# An antibody Fv against Rho GTPase-activating protein gacX

Target, from Dictyostelium discoideum gacX: STVEEVNIPLFLHNGFKYIIQHGLGIEGIFRIAGTKDKVKQLQMQLDKGENIDYDASKVDPVDLADLMKIYFRELPDCLLQSDQYDHFISLLTLDRLGQIQKLRELVSSLRPENREMLKQLIWFLGRIAVNSTTNKMSEENLGLVWGPNLLWKGGKAVSTTDMMELMAGAGKIKLIVTLLIEEQEHVF

Starting Fv: VH: QVQLVQSGAEVKKPGASVKVSCKASGYTFTSYEMHWVRQAPGQGLEWMGWITPSDSYSYYNEKFKGKATMTSDTSASTAYMELSSLRSDDTAVYYCARGYDDIGAWFDYWGQGTTVTVSS VL: DIVMTQSPSTLSASVGDRVTITCKADENIDSQLAWYQQKPGKAPKLLISDASKLQSGVPSRFSGSGSGTEFTLTISSLQPDDFATYFCQQDDSLPWTFGQGTKLEIK

Computed backbone of the complex, before any changes:
Amino acid sequence: STVEEVNIPLFLHNGFKYIIQHGLGIEGIFRIAGTKDKVKQLQMQLDKGENIDYDASKVDPVDLADLMKIYFRELPDCLLQSDQYDHFISLLTLDRLGQIQKLRELVSSLRPENREMLKQLIWFLGRIAVNSTTNKMSEENLGLVWGPNLLWKGGKAVSTTDMMELMAGAGKIKLIVTLLIEEQEHVF
Amino acid sequence: QVQLVQSGAEVKKPGASVKVSCKASGYTFTSYEMHWVRQAPGQGLEWMGWITPSDSYSYYNEKFKGKATMTSDTSASTAYMELSSLRSDDTAVYYCARGYDDIGAWFDYWGQGTTVTVSS
Amino acid sequence: DIVMTQSPSTLSASVGDRVTITCKADENIDSQLAWYQQKPGKAPKLLISDASKLQSGVPSRFSGSGSGTEFTLTISSLQPDDFATYFCQQDDSLPWTFGQGTKLEIK
Repeated sequence: STVEEVNIPLFLHNGFKYIIQHGLGIEGIFRIAGTKDKVKQLQMQLDKGENIDYDASKVDPVDLADLMKIYFRELPDCLLQSDQYDHFISLLTLDRLGQIQKLRELVSSLRPENREMLKQLIWFLGRIAVNSTTNKMSEENLGLVWGPNLLWKGGKAVSTTDMMELMAGAGKIKLIVTLLIEEQEHVF
Repeated sequence: QVQLVQSGAEVKKPGASVKVSCKASGYTFTSYEMHWVRQAPGQGLEWMGWITPSDSYSYYNEKFKGKATMTSDTSASTAYMELSSLRSDDTAVYYCARGYDDIGAWFDYWGQGTTVTVSS
Repeated sequence: DIVMTQSPSTLSASVGDRVTITCKADENIDSQLAWYQQKPGKAPKLLISDASKLQSGVPSRFSGSGSGTEFTLTISSLQPDDFATYFCQQDDSLPWTFGQGTKLEIK
């Protein structure tokens, strides 16, 4: 454990910390939309290389939540790696124990930087789900919201047909992300 | 072809409740939000809130919390809105409208509207 | 809540006219604005999203422009089918809010 760990971007690290401190009680965190012009302003600050002091700027946790989702959507490839899409979807044909085992295998085969980022994100989402009686964001709700941000087939869809394909798979991707959150102790 | 078909007009007395239905067809019901918008006679449009059929999450405009309850039945591809403790100023046309927050909160398809009249 | 104010409230025009309807937000909403057309007894119909993005099936005589706090809907050559009430709607910040409407009447 003395080997240098793969780190996640500073804005995510600080953002997780900020939402844990200020956002665990917000109904619909990650589900309700942030103020889009404020989210764009935050994104522009990050694109310029600026550090954002979330506490000093009194950033709305809902706006930060949207910024985080945008970050993952804008990665060159999705976090779970688009070439693994069919492998992830296929695990749903297995019983629960088989699903957990296959998921562990798939996660361990991810690039190290993706695996570390996923581990920290899923831990963070678990912290939100523990407070679901207040914030209304259970593992399943978070799976629904985060699914499209973490896994898609290659390329971005802009056609009506591509949109229909994305929507047809959304329910399956929800189940995969839900399983990641629920079973993280066995998967990571 | 996307279609939203709402239940028929209702006439109610003050204090009663009403449940409006909105049956969806032509798309994957669980992939979109269903929003509700009201229009009082001769007035503009007011957004009331939404239901997410895939996990039954609902979110309300603060103005309508405690007045409206939004639900759905995924097996019937139908969204519902119940209004409780009706008053004369609840008289309006109520629309269901399809939305999808990831690409914008604008409403691309609307139901035909359900007129709810509250009179003594 | 973001207040959306349309002008004029009523506009009289003839077939073939060019008409412009204005929508103002009391806060910056960037380009987060949609336009709807509503005919008597009918549901609203989406015309434009993102301030200027024309929806599929909407005639090209309709156009939208603006950003920040001021937006316009333009109909370049009015047709008989265009006499209706028009609403703007912001989708920048919850709750979503609409303008009060602009009624476009035949002169």

The site combines helical residues of the target, including K36, D37, K40, N141 and L144, with loop residues such as E27, G28, R31 to T35, K136 and M137. At the start, the heavy chain packs against target I32 and pairs its D55 with target R31, while the light chain gathers around target T35, K36, D37 and K40.

Binder residues are marked heavy-chain or light-chain, and numbering runs sequentially along each chain rather than following an antibody scheme. All structures and binding outcomes here come from computation, not from measurement. Each variant is built on the baseline, the best design so far, and compared with it.

1. Heavy-chain Y32→M is combined with light-chain L94→K. The tyrosine, in CDR-H1, has no steady target contact, and the leucine, in CDR-L3, only grazes target I32 and A33. Once these edits are made, the binder is predicted to grip the target far more loosely than the baseline does. No reliable bound structure emerges, so contacts cannot explain the loss, and neither edit can be blamed alone. Both are dropped.

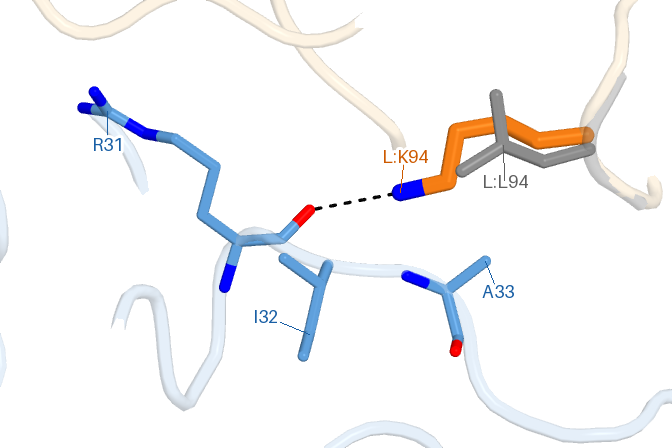
Light-chain L94→K near target R31, I32 and A33, with the old binder laid onto the new pose, the old side chain gray, the new one orange and target residues blue. Throughout, dashed lines are the polar contacts of just the one model drawn; some don't hold up in repeat predictions, and the text doesn't count them.

2. Heavy-chain T52→Q is combined with light-chain D91→N. The threonine, in CDR-H2, hydrogen-bonds to target R31; the aspartate, in CDR-L3, holds target K36 through a salt bridge and a backbone hydrogen bond. With these edits, the modelled association seems to hold. The glutamine rests against target R31 and L144, while the asparagine keeps the backbone bond but loses the salt bridge. Added packing may offset the lost polar contacts, or both edits may matter little. The baseline stays.

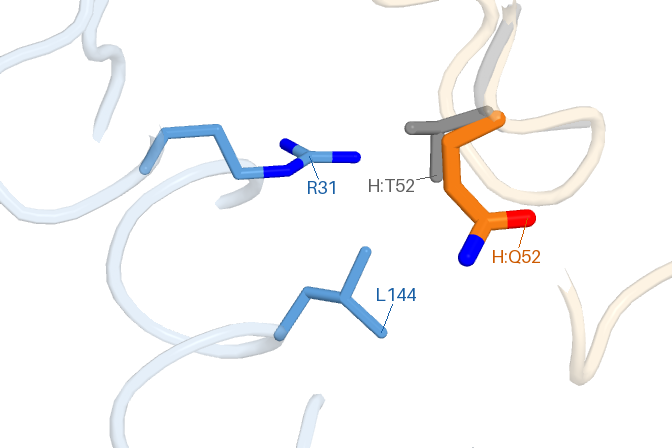
Heavy-chain T52→Q with target R31 and L144.

3. Heavy-chain S58→D, in CDR-H2, is combined with light-chain L94→N. The serine only brushes target E27, as the leucine does target I32 and A33. It would seem that the pair leaves predicted affinity higher. The aspartate forms a salt bridge and a backbone hydrogen bond with target K136, and neighbouring heavy-chain Y57 and Y59 gain contacts; the asparagine has no steady partner. The new charge pair is a plausible cause, although this variant does not separate the edits. Both enter the baseline.

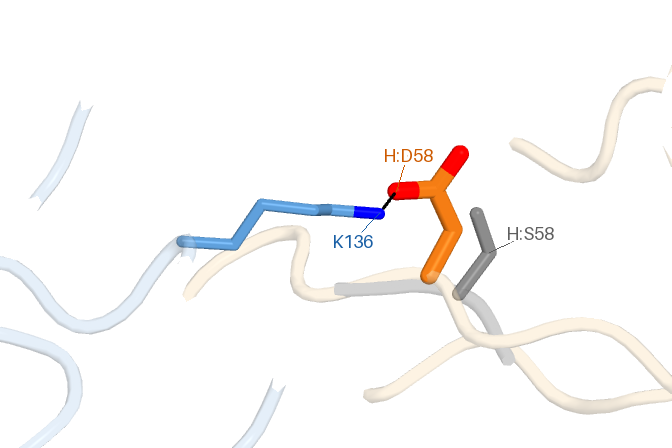
Heavy-chain S58→D with target K136.

4. Heavy-chain Y59→K replaces a CDR-H2 tyrosine that lies against target E27 and I32. Were the binder to take on this edit, the expected result would be a large loss of binding. The variant cannot be placed on the target with confidence. Although lysine could in principle pair with target E27, a flexible charged chain is probably a poor substitute for the ring's broad packing surface. The tyrosine stays.

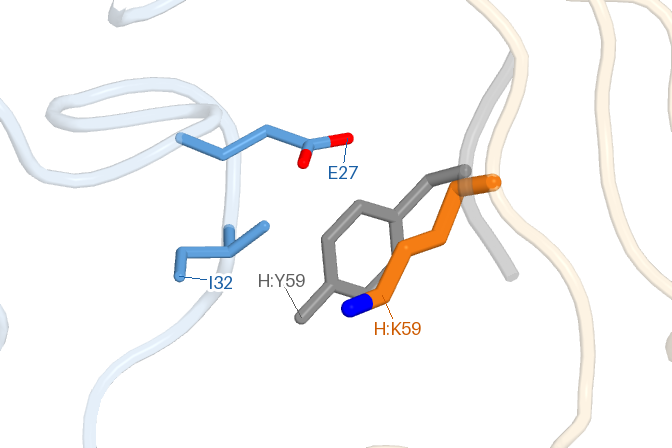
Heavy-chain Y59→K with target E27 and I32.

5. Heavy-chain G104→S adds a small polar side chain at a CDR-H3 position with no steady target contact. The computed verdict is essentially unchanged binding. The serine just reaches target K36, and the binder shifts. Light-chain D91 regains a salt bridge to that lysine, while heavy-chain S54, D55 and Y57 lose hydrogen bonds. Gains and losses appear to cancel, and the edit is not kept.

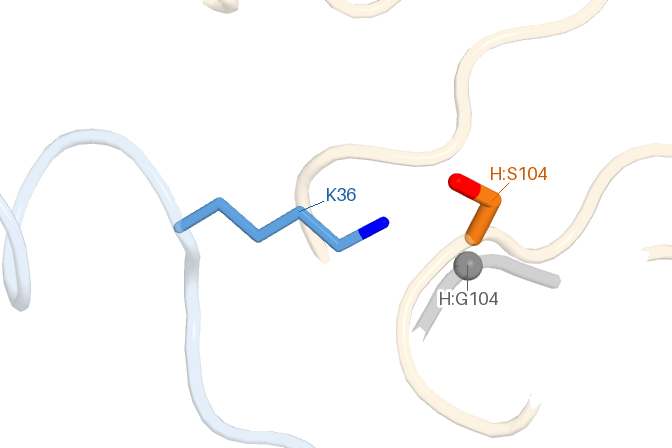
Heavy-chain G104→S with target K36.

6. Heavy-chain W50→A removes a CDR-H2 ring that rests on target I32. Once this edit is made, the binder is expected to hold the target much more loosely than the baseline does. No dependable pose is found. Alanine's methyl group cannot fill the space of an indole, so the edit probably removes hydrophobic packing, support for the neighbouring binder loops, or both. The tryptophan stays.

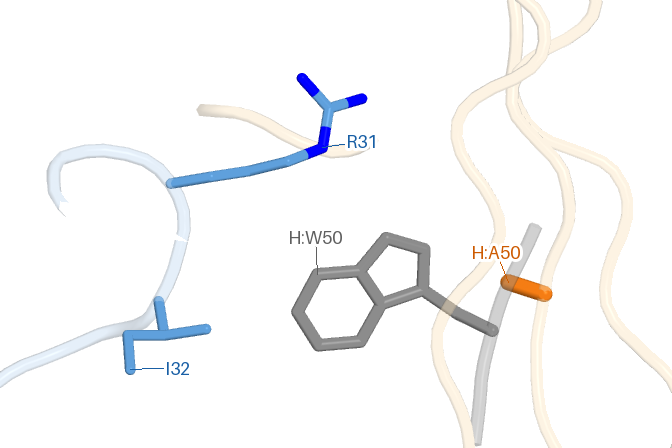
Heavy-chain W50→A with target R31 and I32.

7. Heavy-chain G104→D puts an acid in place of the CDR-H3 glycine, which has no steady partner. With this edit, the predicted association seems to improve. The aspartate forms a salt bridge with target K36, and as the binder shifts, light-chain Q32 gains a hydrogen bond and light-chain D91 a salt bridge to the same lysine. Serine also shifts the pose and costs the same heavy-chain hydrogen bonds, so the negative charge likely makes the difference. The edit enters the baseline.

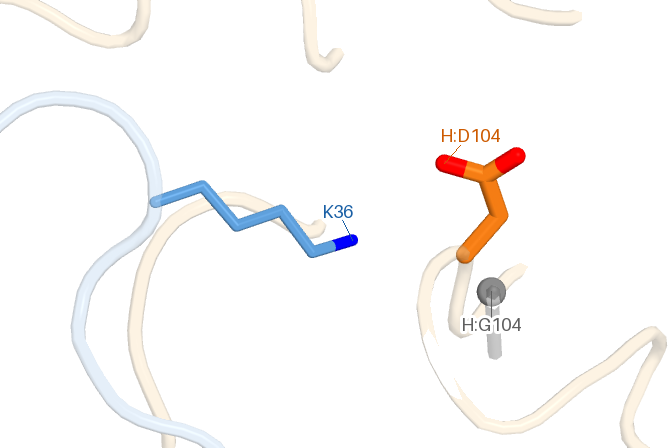
Heavy-chain G104→D with target K36.

8. Heavy-chain I103→S shrinks a CDR-H3 residue whose backbone hydrogen-bonds to target K36. It would seem that the edit leaves computed affinity about where it was. Serine makes the same bond, which needs no particular side chain and probably explains the tolerance. Elsewhere, packing is gained on target R31 and M167, while light-chain Q32 loses its hydrogen bond. The baseline stays.

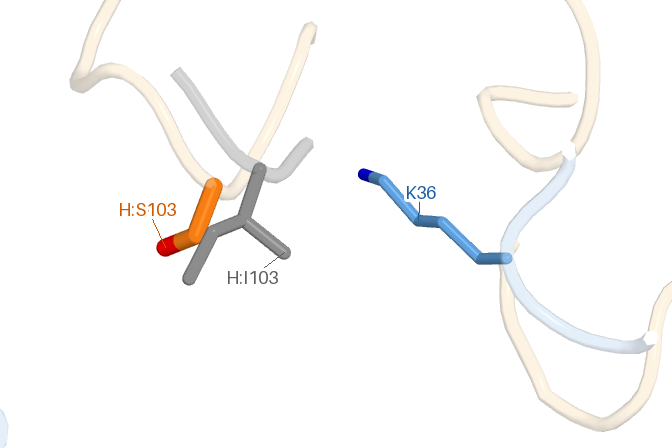
Heavy-chain I103→S with target K36.

9. Light-chain Q32→E alters a CDR-L1 residue that lies against target K36 and hydrogen-bonds to it. Were the binder to take on this edit, the predicted result would be an improvement in binding. Glutamate preserves the packing and forms salt bridges with target K36 and K40, with no contact changes elsewhere. The two side chains have nearly the same shape, which points to charge as the cause. The edit is carried forward.

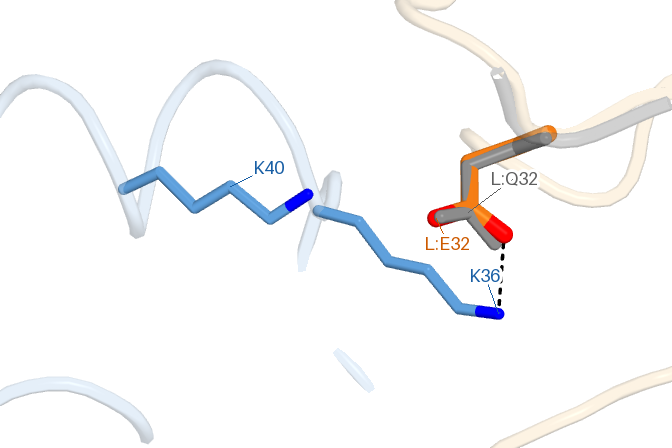
Light-chain Q32→E with target K36 and K40.

10. Light-chain E32→D shortens the acid that pairs with target K36 and K40 by one methylene. The modelled verdict is roughly unchanged binding. Aspartate still engages target K36 but no longer bridges to K40. Heavy-chain D104 loses its salt bridge, while heavy-chain D102 gains packing on target I32 and A33. Charge seems to matter more than reach here, though the new packing may compensate. The glutamate stays.

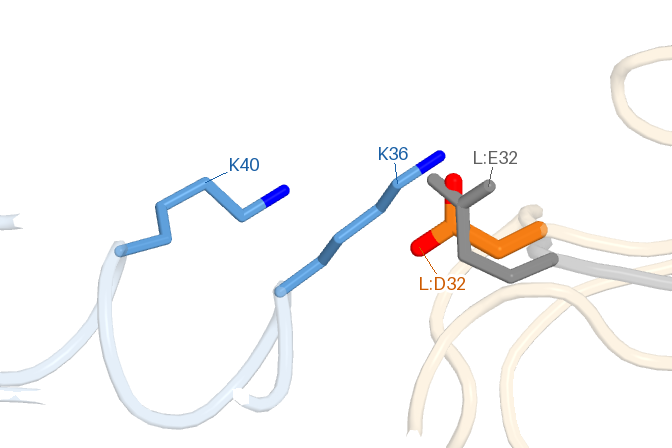
Light-chain E32→D with target K36 and K40.

11. Heavy-chain D58→Y replaces the aspartate that holds target K136 by a salt bridge and a backbone hydrogen bond. Once this edit is made, the binder is predicted to grip far more loosely than the baseline does. Tyrosine hydrogen-bonds to the lysine but cannot pair with its charge, and heavy-chain Y59 and K65 lose their contacts with target E27. This suggests that the acid matters both directly and by positioning nearby residues. The aspartate stays.

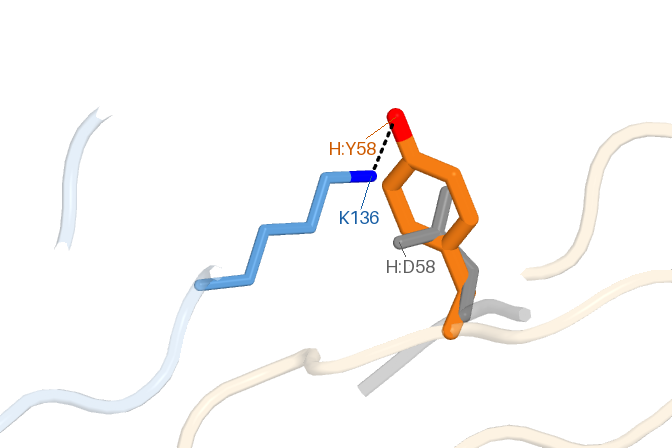
Heavy-chain D58→Y with target K136.

12. Heavy-chain I103→W enlarges the residue that meets target K36 through its backbone. With this edit, the computed association seems to hold. Tryptophan keeps the backbone bond and lies against target K36, V39 and D66, but light-chain D30 loses its salt bridge to target K40. Since serine fares similarly, the side chain here seems to make little net contribution. The edit is not kept.

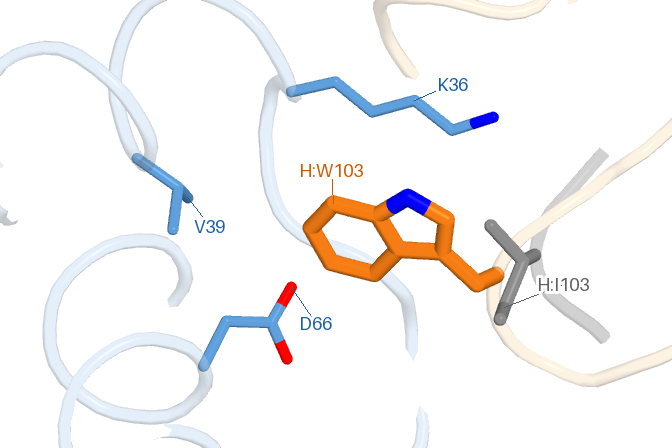
Heavy-chain I103→W with target K36, V39 and D66.

13. Heavy-chain T52→I replaces a threonine that, in the present baseline, only grazes target R31. It would seem that the edit leaves predicted affinity much lower. Both the isoleucine and heavy-chain W50 now pack against the arginine, while heavy-chain D104 loses its salt bridge to target K36. Threonine and glutamine are both polar, so a purely hydrophobic group beside the charged arginine may be the difficulty. The edit is dropped.

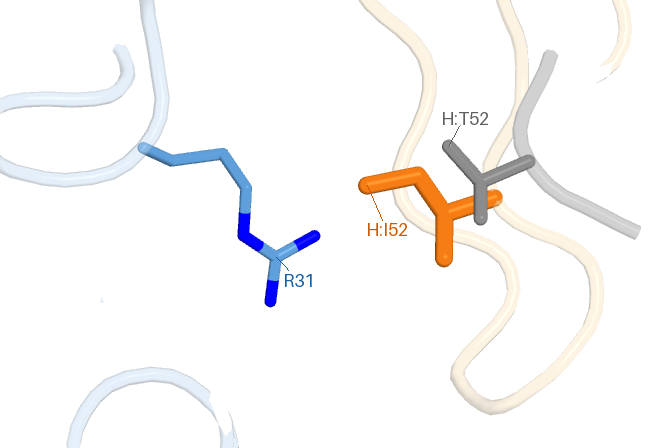
Heavy-chain T52→I with target R31.

14. Heavy-chain T52→N exchanges the same threonine, in slight contact with target R31, for a small amide. Were the binder to take on this edit, the expected result would be improved binding. Asparagine also scarcely meets the arginine, so its own contacts do not explain the gain. However, heavy-chain Y57 gains a hydrogen bond to the backbone of target K136 and packing on target N141, suggesting that a short polar residue helps CDR-H2 settle. The edit is kept.

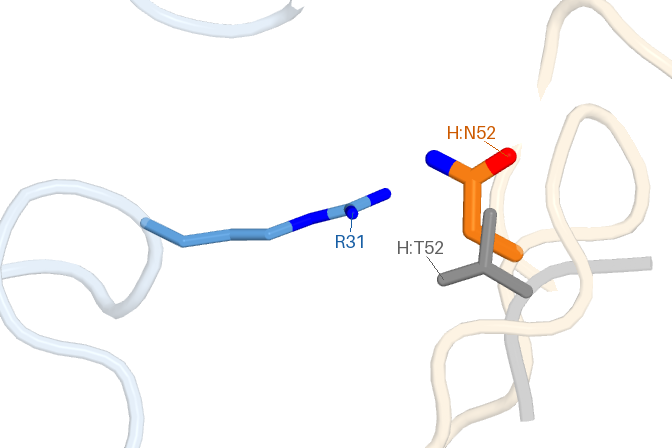
Heavy-chain T52→N with target R31.

Variant 14 is the best design overall and is predicted to bind far better than the start. It carries heavy-chain T52→N, S58→D and G104→D, with light-chain Q32→E and L94→N.

Final Fv: VH: QVQLVQSGAEVKKPGASVKVSCKASGYTFTSYEMHWVRQAPGQGLEWMGWINPSDSYDYYNEKFKGKATMTSDTSASTAYMELSSLRSDDTAVYYCARGYDDIDAWFDYWGQGTTVTVSS VL: DIVMTQSPSTLSASVGDRVTITCKADENIDSELAWYQQKPGKAPKLLISDASKLQSGVPSRFSGSGSGTEFTLTISSLQPDDFATYFCQQDDSNPWTFGQGTKLEIK

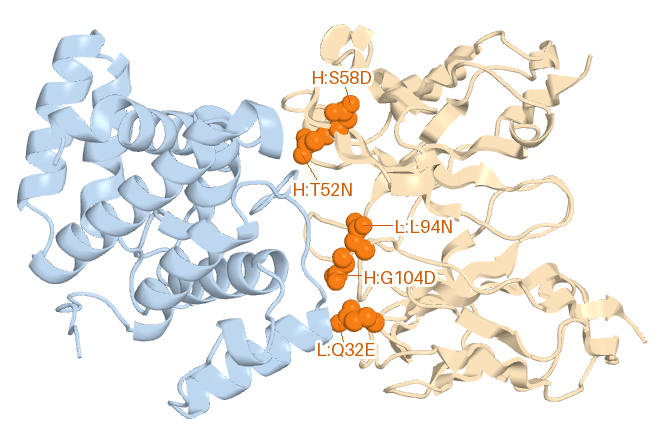
The whole final complex, with the target pale blue, the binder pale orange and the side chains that differ from the start as orange spheres.

Against gacX, the predictions favor acids facing the target's lysines. Heavy-chain D58 pairs with target K136, while heavy-chain D104 and light-chain E32 converge on target K36; aspartate serves about as well at light-chain position 32. Light-chain D91 joins this cluster, though its charge may be dispensable. Heavy-chain D55 and K65 and light-chain N28, D30, D92 and S93 supply further polar contacts whose importance is untested.

The predictions also favor an aromatic CDR-H2, retaining heavy-chain W50 and Y59 alongside the well-packed but untested Y57, with a small polar residue, preferably asparagine, at heavy-chain position 52. Heavy-chain position 103 bonds through its backbone and accepts small or large side chains. The changes to avoid are stripping the ring from heavy-chain W50 or Y59, trading heavy-chain D58 for a bulky neutral residue, and placing a hydrophobic residue such as isoleucine at heavy-chain position 52. Heavy-chain Y32→M with light-chain L94→K is also disfavored as a pair. At this site, well-placed charge does more for predicted binding than extra packing alone.